# Nanobody variants against uroporphyrin-III C-methyltransferase

A loop tryptophan, flanked by a glutamate and an arginine, marks the site that this nanobody covers on uroporphyrin-III C-methyltransferase from Gammaproteobacteria. Charged residues from nearby helices and loops surround it. All structures and outcomes are computed: a prediction of each interface, rather than an experiment, decides how a candidate ranks.

Target sequence: MSSPRTIQCKRAYDEPGDTDGYRVLVDGVWPRGRRKEALKLDEWRKELAPSKKLRQWFKHDPKRWEEFRDRYHRELDKQQRAIDEMLKECNGRTLTLVFGAKETEYNNAEALKEYLQHH

Starting nanobody: ELQLVESGGGLVQAGGSLTVSCAASGRTVGNVILHWSRQAPGKERELVATIYFDDDTEYADTVKGRFTISRDNAKNTLYLQMNSLKPEDTAMYYCARILYGQGNKAYWGQGTQVTVSG

Backbone model:
């Protein structure tokens, strides 16, 4: 289906770059205050966002990171069709996972990046 | 790979209505931005309508108030309802998906002809 690729995470509030490749929003809600044309998104994949219950429990607490990752990855196991479609259209280009959180290390996009790199 | 196939074009008298359709296959399109464009003979292709992820819409000034873009995600199909048609609306109508950051890469259908007489 797809070749190894560069996967990066980028905040919705950072400027889109010409080398971002295929840009996908992976949050369940739209980034507050951002216009749709300004994000230059190729897809919005709400189904790849963590469940509301899991996100509310996690709240970006570093002490909960390992458990969040494990539980979120189990949610992603149920989304293989969506992942396959996204990766097929990305077609070996850079995949940029766009997310809204201010937390740049302990967030859903970083956990999703880890999932995609091992699957 | 995404394929787009337009249908529903035809001959319509001025003032009439027509709906054109675009069937998508190869992937789901409910989570992407889709467009209708048109090209009249001897003219450049122009954007007519856009539908965004949350079904928010935008229209060219020349069609605003007369045309409605919509989609049915269960059928993976995009629509353009055209009302109060004018001879100036005569064109080949194309649905499209245009990707950002790929040098204007786009997926286009073959088009469907709409001809407005009178």
């Amino acid at each position: 289906m797809s070749s190894p690729r560069t996967i990066q995470c980028k905040r919705a509030y950072d400027e889109p770059g010409d080398t971002d490749g295929y840009r996908v929003l992976v949050d369940g809600v739209w980034p507050r205050g951002r216009r749709k044309e300004a994000l230059k998104l190729d897809e919005w994949r709400k189904e790849l966002a963590p469940s509301k219950k899991l996100r509310q429990w996690f709240k970006h607490d570093p002490k909960r990171w390992e458990e969040f990752r494990d539980r979120y990855h189990r949610e992603l196991d149920k989304q293989q069709r969506a992942i396959d479609e996204m990766l097929k259209e990305c077609n070996g280009r850079t995949l940029t996972l766009v997310f809204g959180a201010k937390e740049t290390e302990y967030n859903n996009a970083e956990a999703l990046k880890e999932y995609l790199q091992h699957h | 790979e995404l394929q787009l196939v337009e249908s529903g074009g035809g001959l319509v008298q001025a003032g009439g209505s027509l709906t054109v359709s675009c069937a998508a296959s190869g992937r789901t399109v409910g989570n992407v931005i889709l467009h209708w464009s048109r090209q009249a003979p001897g003219k450049e292709r122009e954007l007519v309508a856009t539908i965004y992820f949350d079904d928010d819409t935008e229209y060219a000034d020349t069609v605003k108030g007369r045309f409605t873009i919509s989609r049915d995600n269960a059928k993976n199909t995009l629509y353009l309802q055209m009302n109060s048609l004018k001879p100036e609306d005569t064109a080949m109508y194309y649905c499209a998906r245009i990707l950002y950051g790929q040098g204007n890469k786009a997926y286009w259908g073959q088009g469907t002809q709409v001809t407005v007489s009178g």

Numbering runs sequentially along each chain rather than by an antibody scheme. All changes are in the binder, and each candidate is made from and compared with the current lead, initially the starting nanobody.

## R to Y at position 97

Changing R to Y at position 97, in CDR3, reduces predicted binding. The arginine forms a salt bridge with target E89 and hydrogen bonds with target Y22 and the D42 backbone. The tyrosine candidate cannot be placed reliably, but a neutral ring is unlikely to reproduce that network. R97 stays.

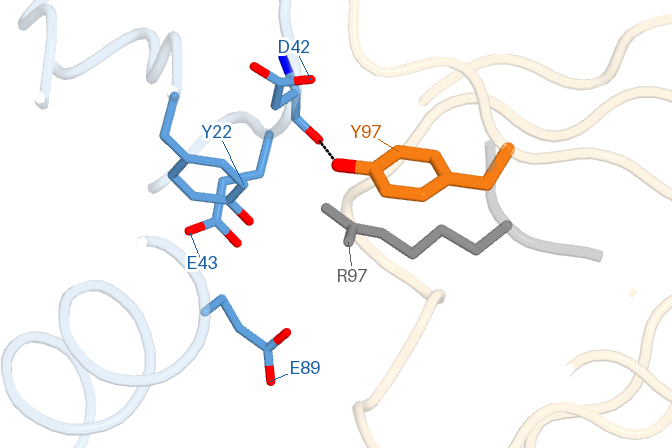
R to Y at position 97, with the old side chain gray, the new one orange, and target Y22, D42, E43 and E89 blue. Each close-up shows one of several predicted models, with close polar atoms joined by dashes; some don't hold up in repeat predictions, and the text doesn't count them.

## Y to G at position 100

The change from Y to G at position 100, in CDR3, is predicted to be neutral. Glycine gives up the ring's packing against target K40 and L41 but keeps the backbone hydrogen bond to D42. Binder Q102 and K105 also lose contact with target R93. The ring appears dispensable, though the current lead is retained.

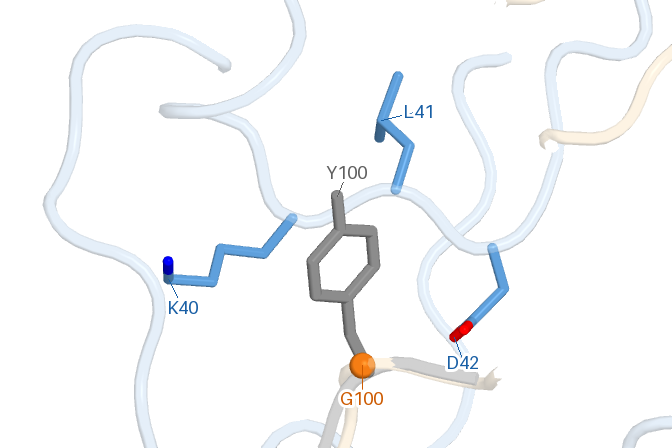
Y to G at position 100, beside target K40, L41 and D42.

## R to H at position 97 and Y to W at position 100

With R to H at position 97 and Y to W at position 100, the modelled interaction gets weaker. The shorter, mostly neutral histidine only grazes target D42 and E89. Tryptophan keeps the contacts with target K40 and D42 but loses L41. The missing arginine network is the likelier cause, although the changes are not separated. Neither is kept.

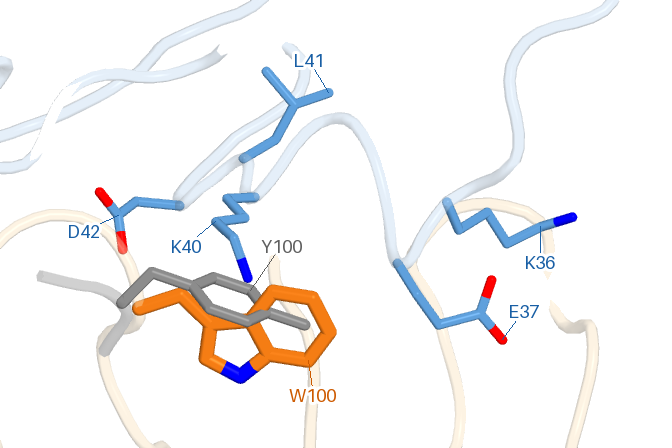
Y to W at position 100, near target K40, L41 and D42.

## R to H at position 27 and T to K at position 28

Together, R to H at position 27 and T to K at position 28 are predicted to be deleterious. In the current lead's CDR1, R27 forms salt bridges with target E43 and E89, while T28 hydrogen bonds to target E85. The candidate's placement is uncertain, so its contacts cannot explain the result. Both changes are dropped.

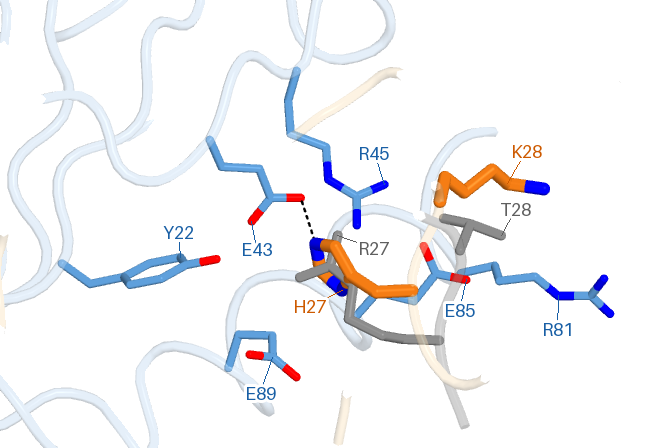
R to H at position 27 and T to K at position 28, with target E43, E85 and E89.

## Y to W at position 52

Predicted binding is improved by Y to W at position 52, in CDR2. Tyrosine rests against target K36, whereas the larger indole also reaches E37, plausibly covering more of that helix. Binder N31 gains contact with target R45, and the binder G101 backbone hydrogen bonds to target D42. This candidate becomes the current lead.

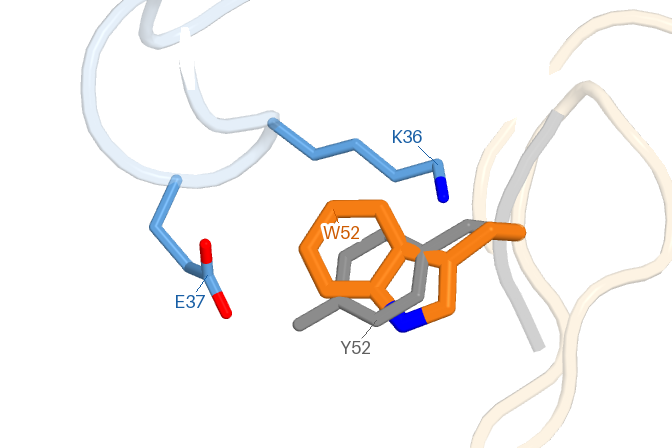
Y to W at position 52, beside target K36 and E37.

## F to V at position 53 and Y to H at position 107

The modelled interaction gets much weaker with F to V at position 53 and Y to H at position 107. In CDR2, F53 nestles against target W30, L41, E43 and W44, while Y107 in CDR3 only brushes target E89. No dependable pose emerges for the candidate. Valine may be too small for that largely hydrophobic patch, but its effect is not isolated. Neither change is kept.

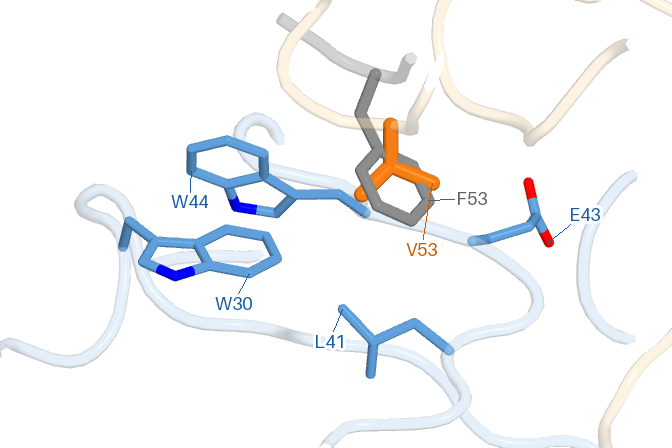
F to V at position 53, among target W30, L41, E43 and W44.

## R to V at position 27 and Q to N at position 102

Combining R to V at position 27 with Q to N at position 102 reduces predicted binding. Valine cannot form the salt bridges to target E43 and E89, and neighbouring binder T28 loses some contact with target E85. In CDR3, the shorter N102 still touches target R93 but no longer hydrogen bonds to it. Either change could contribute, and the current lead stands.

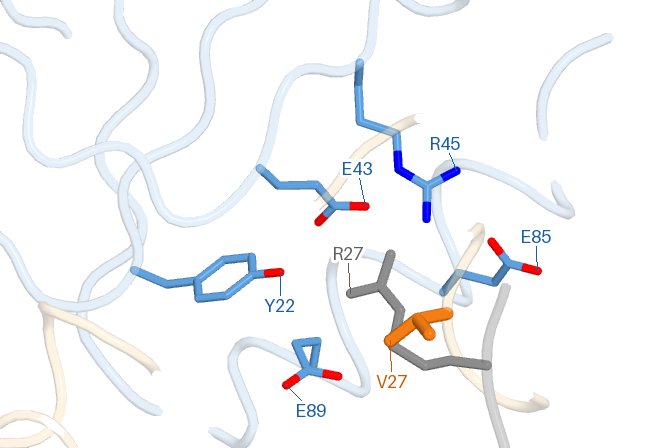
R to V at position 27, near target E43, E85 and E89.

## R to N at position 27

On its own, R to N at position 27 is predicted to be deleterious. Asparagine hydrogen bonds to target E43 and R45, but the salt bridges disappear, as do the hydrogen bonds from binder T28 to target E85 and binder N31 to target E43. A short, neutral amide seems a poor substitute among these acids. R27 stays.

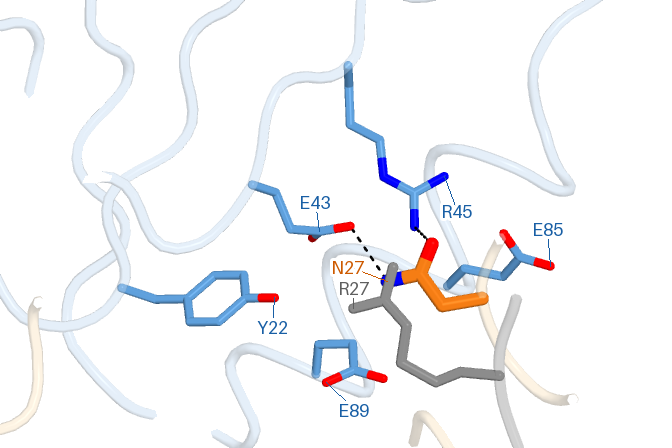
R to N at position 27, with target E43, R45, E85 and E89.

## N to S at position 31

The modelled interaction gets stronger with N to S at position 31, in CDR1. Serine preserves the hydrogen bond to target E43 and the backbone pairing with W44, and adds a hydrogen bond to R45. Binder S31 and V32 now also lie against target E43, suggesting that the smaller side chain lets the loop settle closer. S31 is carried forward.

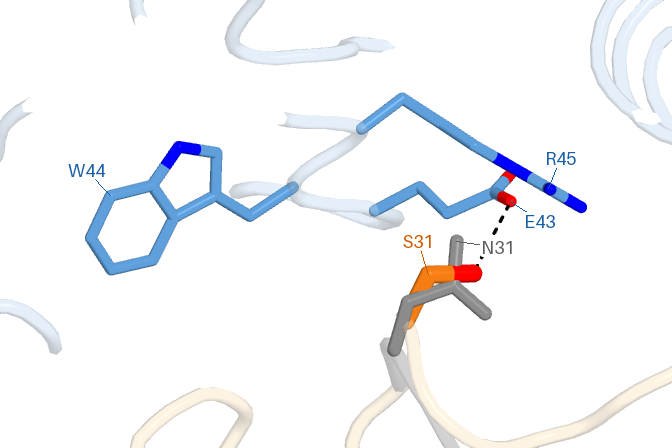
N to S at position 31, alongside target E43, W44 and R45.

## Y to P at position 100

Changing Y to P at position 100 is predicted to be beneficial. In the current lead, tyrosine offers only a backbone hydrogen bond to target D42. Proline loses that bond but fits against target K40 and L41, while binder G101 gains backbone pairing with target K40. The rigid ring may hold CDR3 in a suitable shape. P100 joins the current lead.

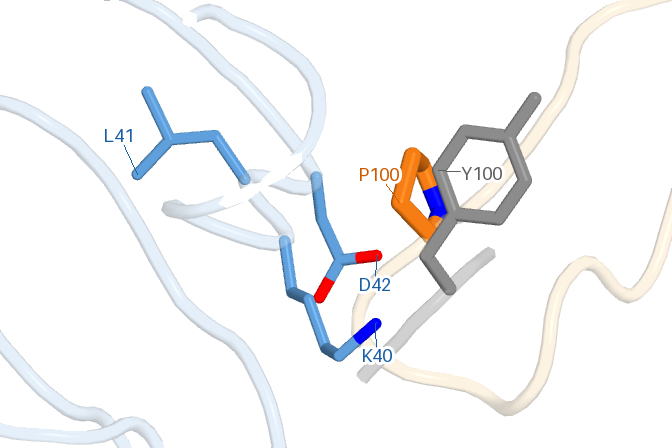
Y to P at position 100, beside target K40, L41 and D42.

## W to E at position 52

Predicted binding is essentially unchanged by W to E at position 52. Glutamate keeps contact with target K36, without a salt bridge, and loses E37. Binder D54 gains contact with target W44, which may compensate. An aromatic ring appears optional in this background, but the current lead keeps W52.

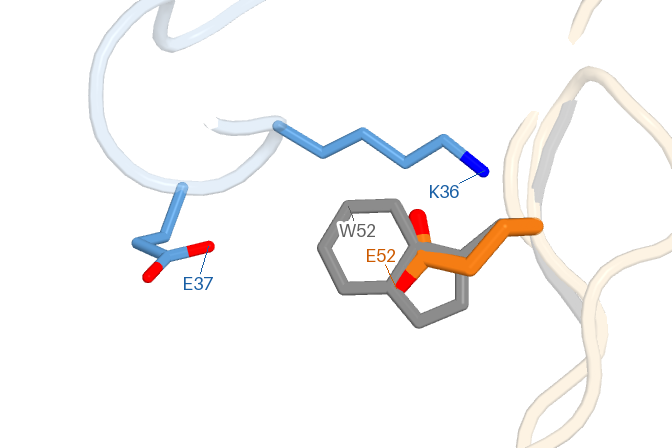
W to E at position 52, with target K36 and E37.

## R to F at position 27 and W to E at position 52

Pairing R to F at position 27 with W to E at position 52 greatly reduces predicted binding. Phenylalanine loses the salt bridges and merely skims target E85 and E89, while binder E52 touches only target K36. Hydrogen bonds from binder T28 to target E85 and binder S31 to target R45 also go. Since E52 alone is predicted to be neutral, position 27 is the main suspect. Neither change is kept.

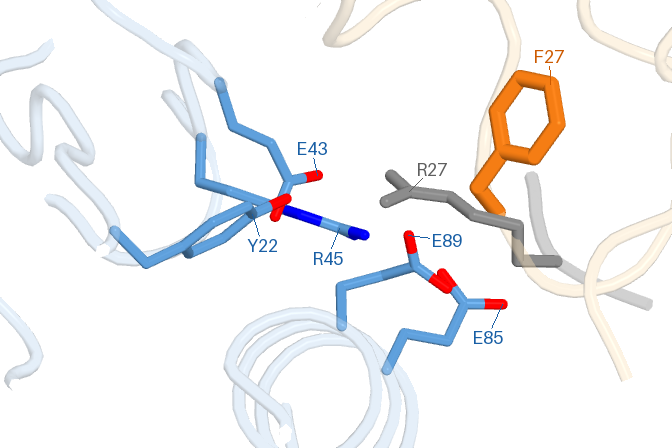
R to F at position 27 in the paired candidate, near target E43, E85 and E89.

## R to F at position 27

With only R to F at position 27, the modelled interaction gets weaker. The ring finds no stable contact to replace the salt bridges, and binder T28 and S31 suffer the same losses as before. The decline is smaller than for the pair, so E52 may carry a cost once the arginine is gone. The current lead stands.

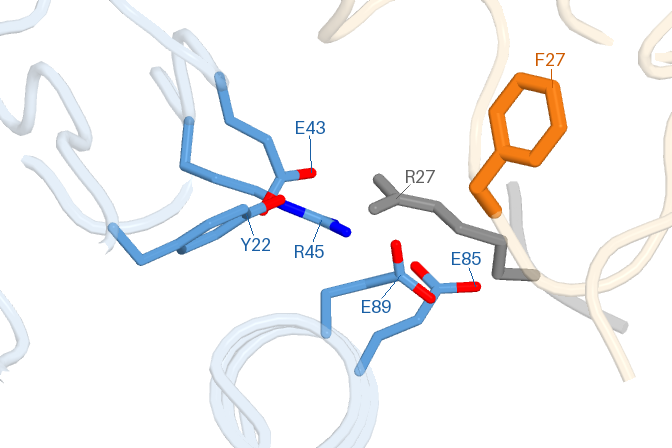
R to F at position 27 alone, near target E43, R45, E85 and E89.

## D to A at position 54 and G to S at position 101

Together, D to A at position 54 and G to S at position 101 improve predicted binding. In CDR2, alanine gives up a salt bridge to target K36 and just brushes W44, but binder E58 now pairs with that lysine.

In CDR3, serine loses glycine's backbone pairing with target K40, yet adds hydrogen bonds to target D42 and the G21 backbone and rests against R23. Its hydroxyl appears to take over bonds that binder Q102 loses. Neither change can be credited alone, and both are carried forward.

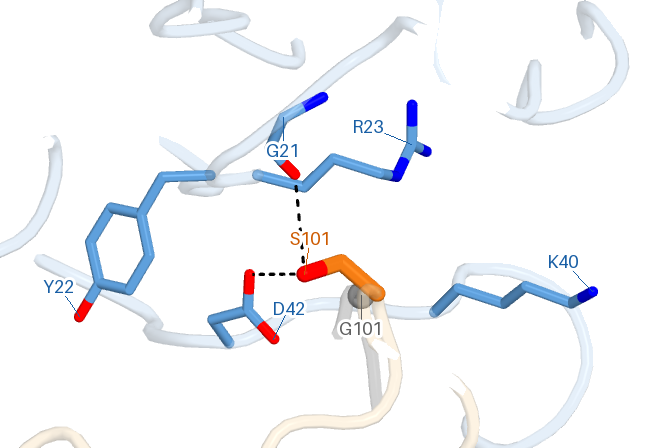
G to S at position 101, among target G21, R23, K40 and D42.

## F to W at position 53 and R to D at position 97

The combination of F to W at position 53 and R to D at position 97 is predicted to be strongly deleterious. The candidate has no reliable pose, so explanations are tentative. Tryptophan may crowd the patch that phenylalanine occupies by target W30 and W44. Aspartate would replace the arginine's salt bridge with a negative charge near target D42 and E89. Both changes are dropped.

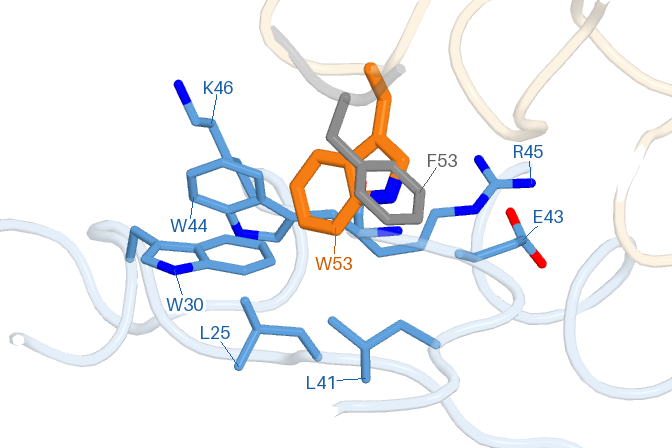
F to W at position 53, laid onto the earlier design's pose, with target W30, L41, E43 and W44.

## F to M at position 53 and D to Y at position 56

Predicted binding falls sharply with F to M at position 53 and D to Y at position 56, both in CDR2. Methionine still meets target L41, E43 and W44 but loses W30 and D42. Tyrosine lies against target K36 in place of aspartate's salt bridge. Poorer packing, lost charge pairing or both may be responsible. Neither change is kept.

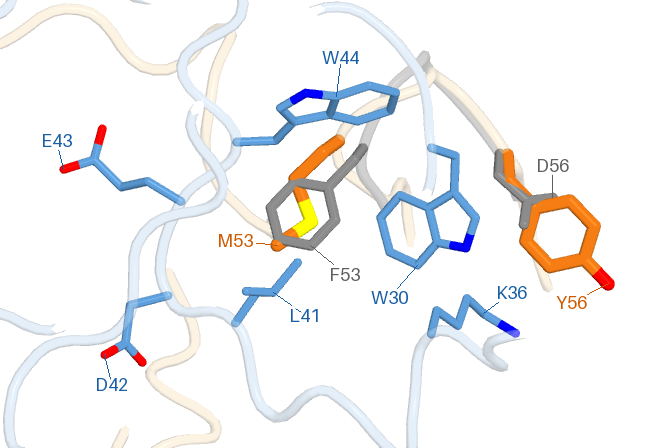
F to M at position 53 and D to Y at position 56, with target W30, K36, L41 and W44.

## R to K at position 27

Changing R to K at position 27 weakens the modelled interaction. Despite its positive charge, lysine loses the salt bridges to target E43 and E89, instead touching R81 and making a backbone hydrogen bond to R45. Binder T28 also loses its hold on target E85. Arginine's reach and forked tip probably matter beyond charge alone. R27 stays.

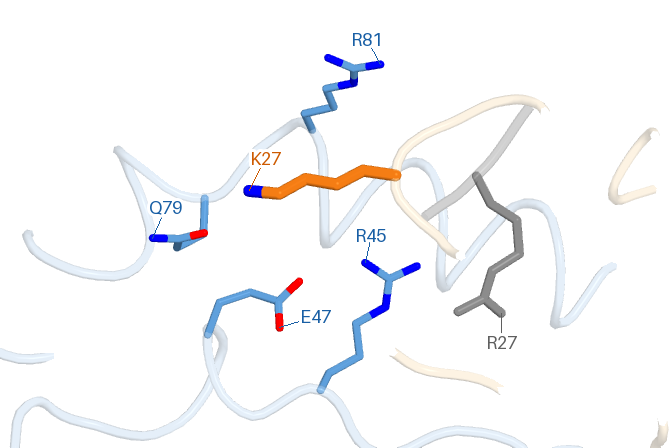
R to K at position 27, with the old binder laid onto the new pose, near target R45, E47, Q79 and R81.

## The final design

The best candidate carries N to S at position 31, Y to W at position 52, D to A at position 54, Y to P at position 100 and G to S at position 101. Its predicted binding is greatly improved over the start, and its interface is modelled with confidence.

Final sequence: ELQLVESGGGLVQAGGSLTVSCAASGRTVGSVILHWSRQAPGKERELVATIWFADDTEYADTVKGRFTISRDNAKNTLYLQMNSLKPEDTAMYYCARILPSQGNKAYWGQGTQVTVSG

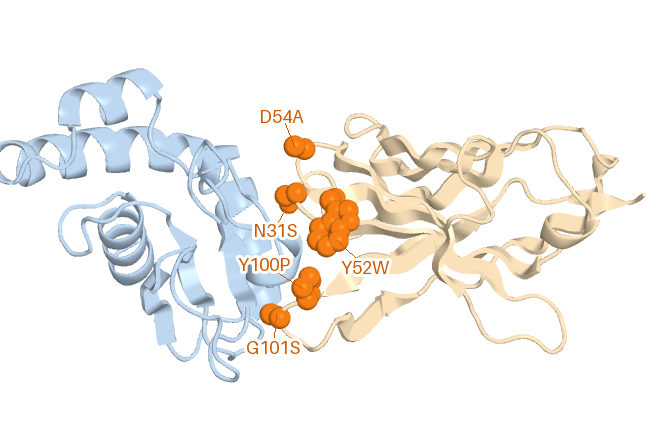
The whole final complex, with the target pale blue, the binder pale orange and side chains that differ from the start as orange spheres.

## What this target wants from a binder

The predictions favor arginines at binder positions 27 and 97, facing the acidic surface formed by target D42, E43, E85 and E89. Every candidate replacing either has reduced predicted binding, even with lysine at 27. They also appear to favor phenylalanine at 53 against target W30, L41 and W44, although its replacements all come paired with other changes.

Around this core, the models prefer compact binder residues: serine at 31, proline at 100, and serine at 101 together with alanine at 54. Binder T28 hydrogen bonds to target E85, and the binder acids D56 and E58 pair with target K36, though their separate contributions are untested. Position 52 is more permissive, with tryptophan predicted to outperform tyrosine and glutamate roughly matching it while R27 is present.

The predictions argue against removing either arginine, disturbing the phenylalanine patch, or assuming that a side chain of the same charge preserves a salt bridge.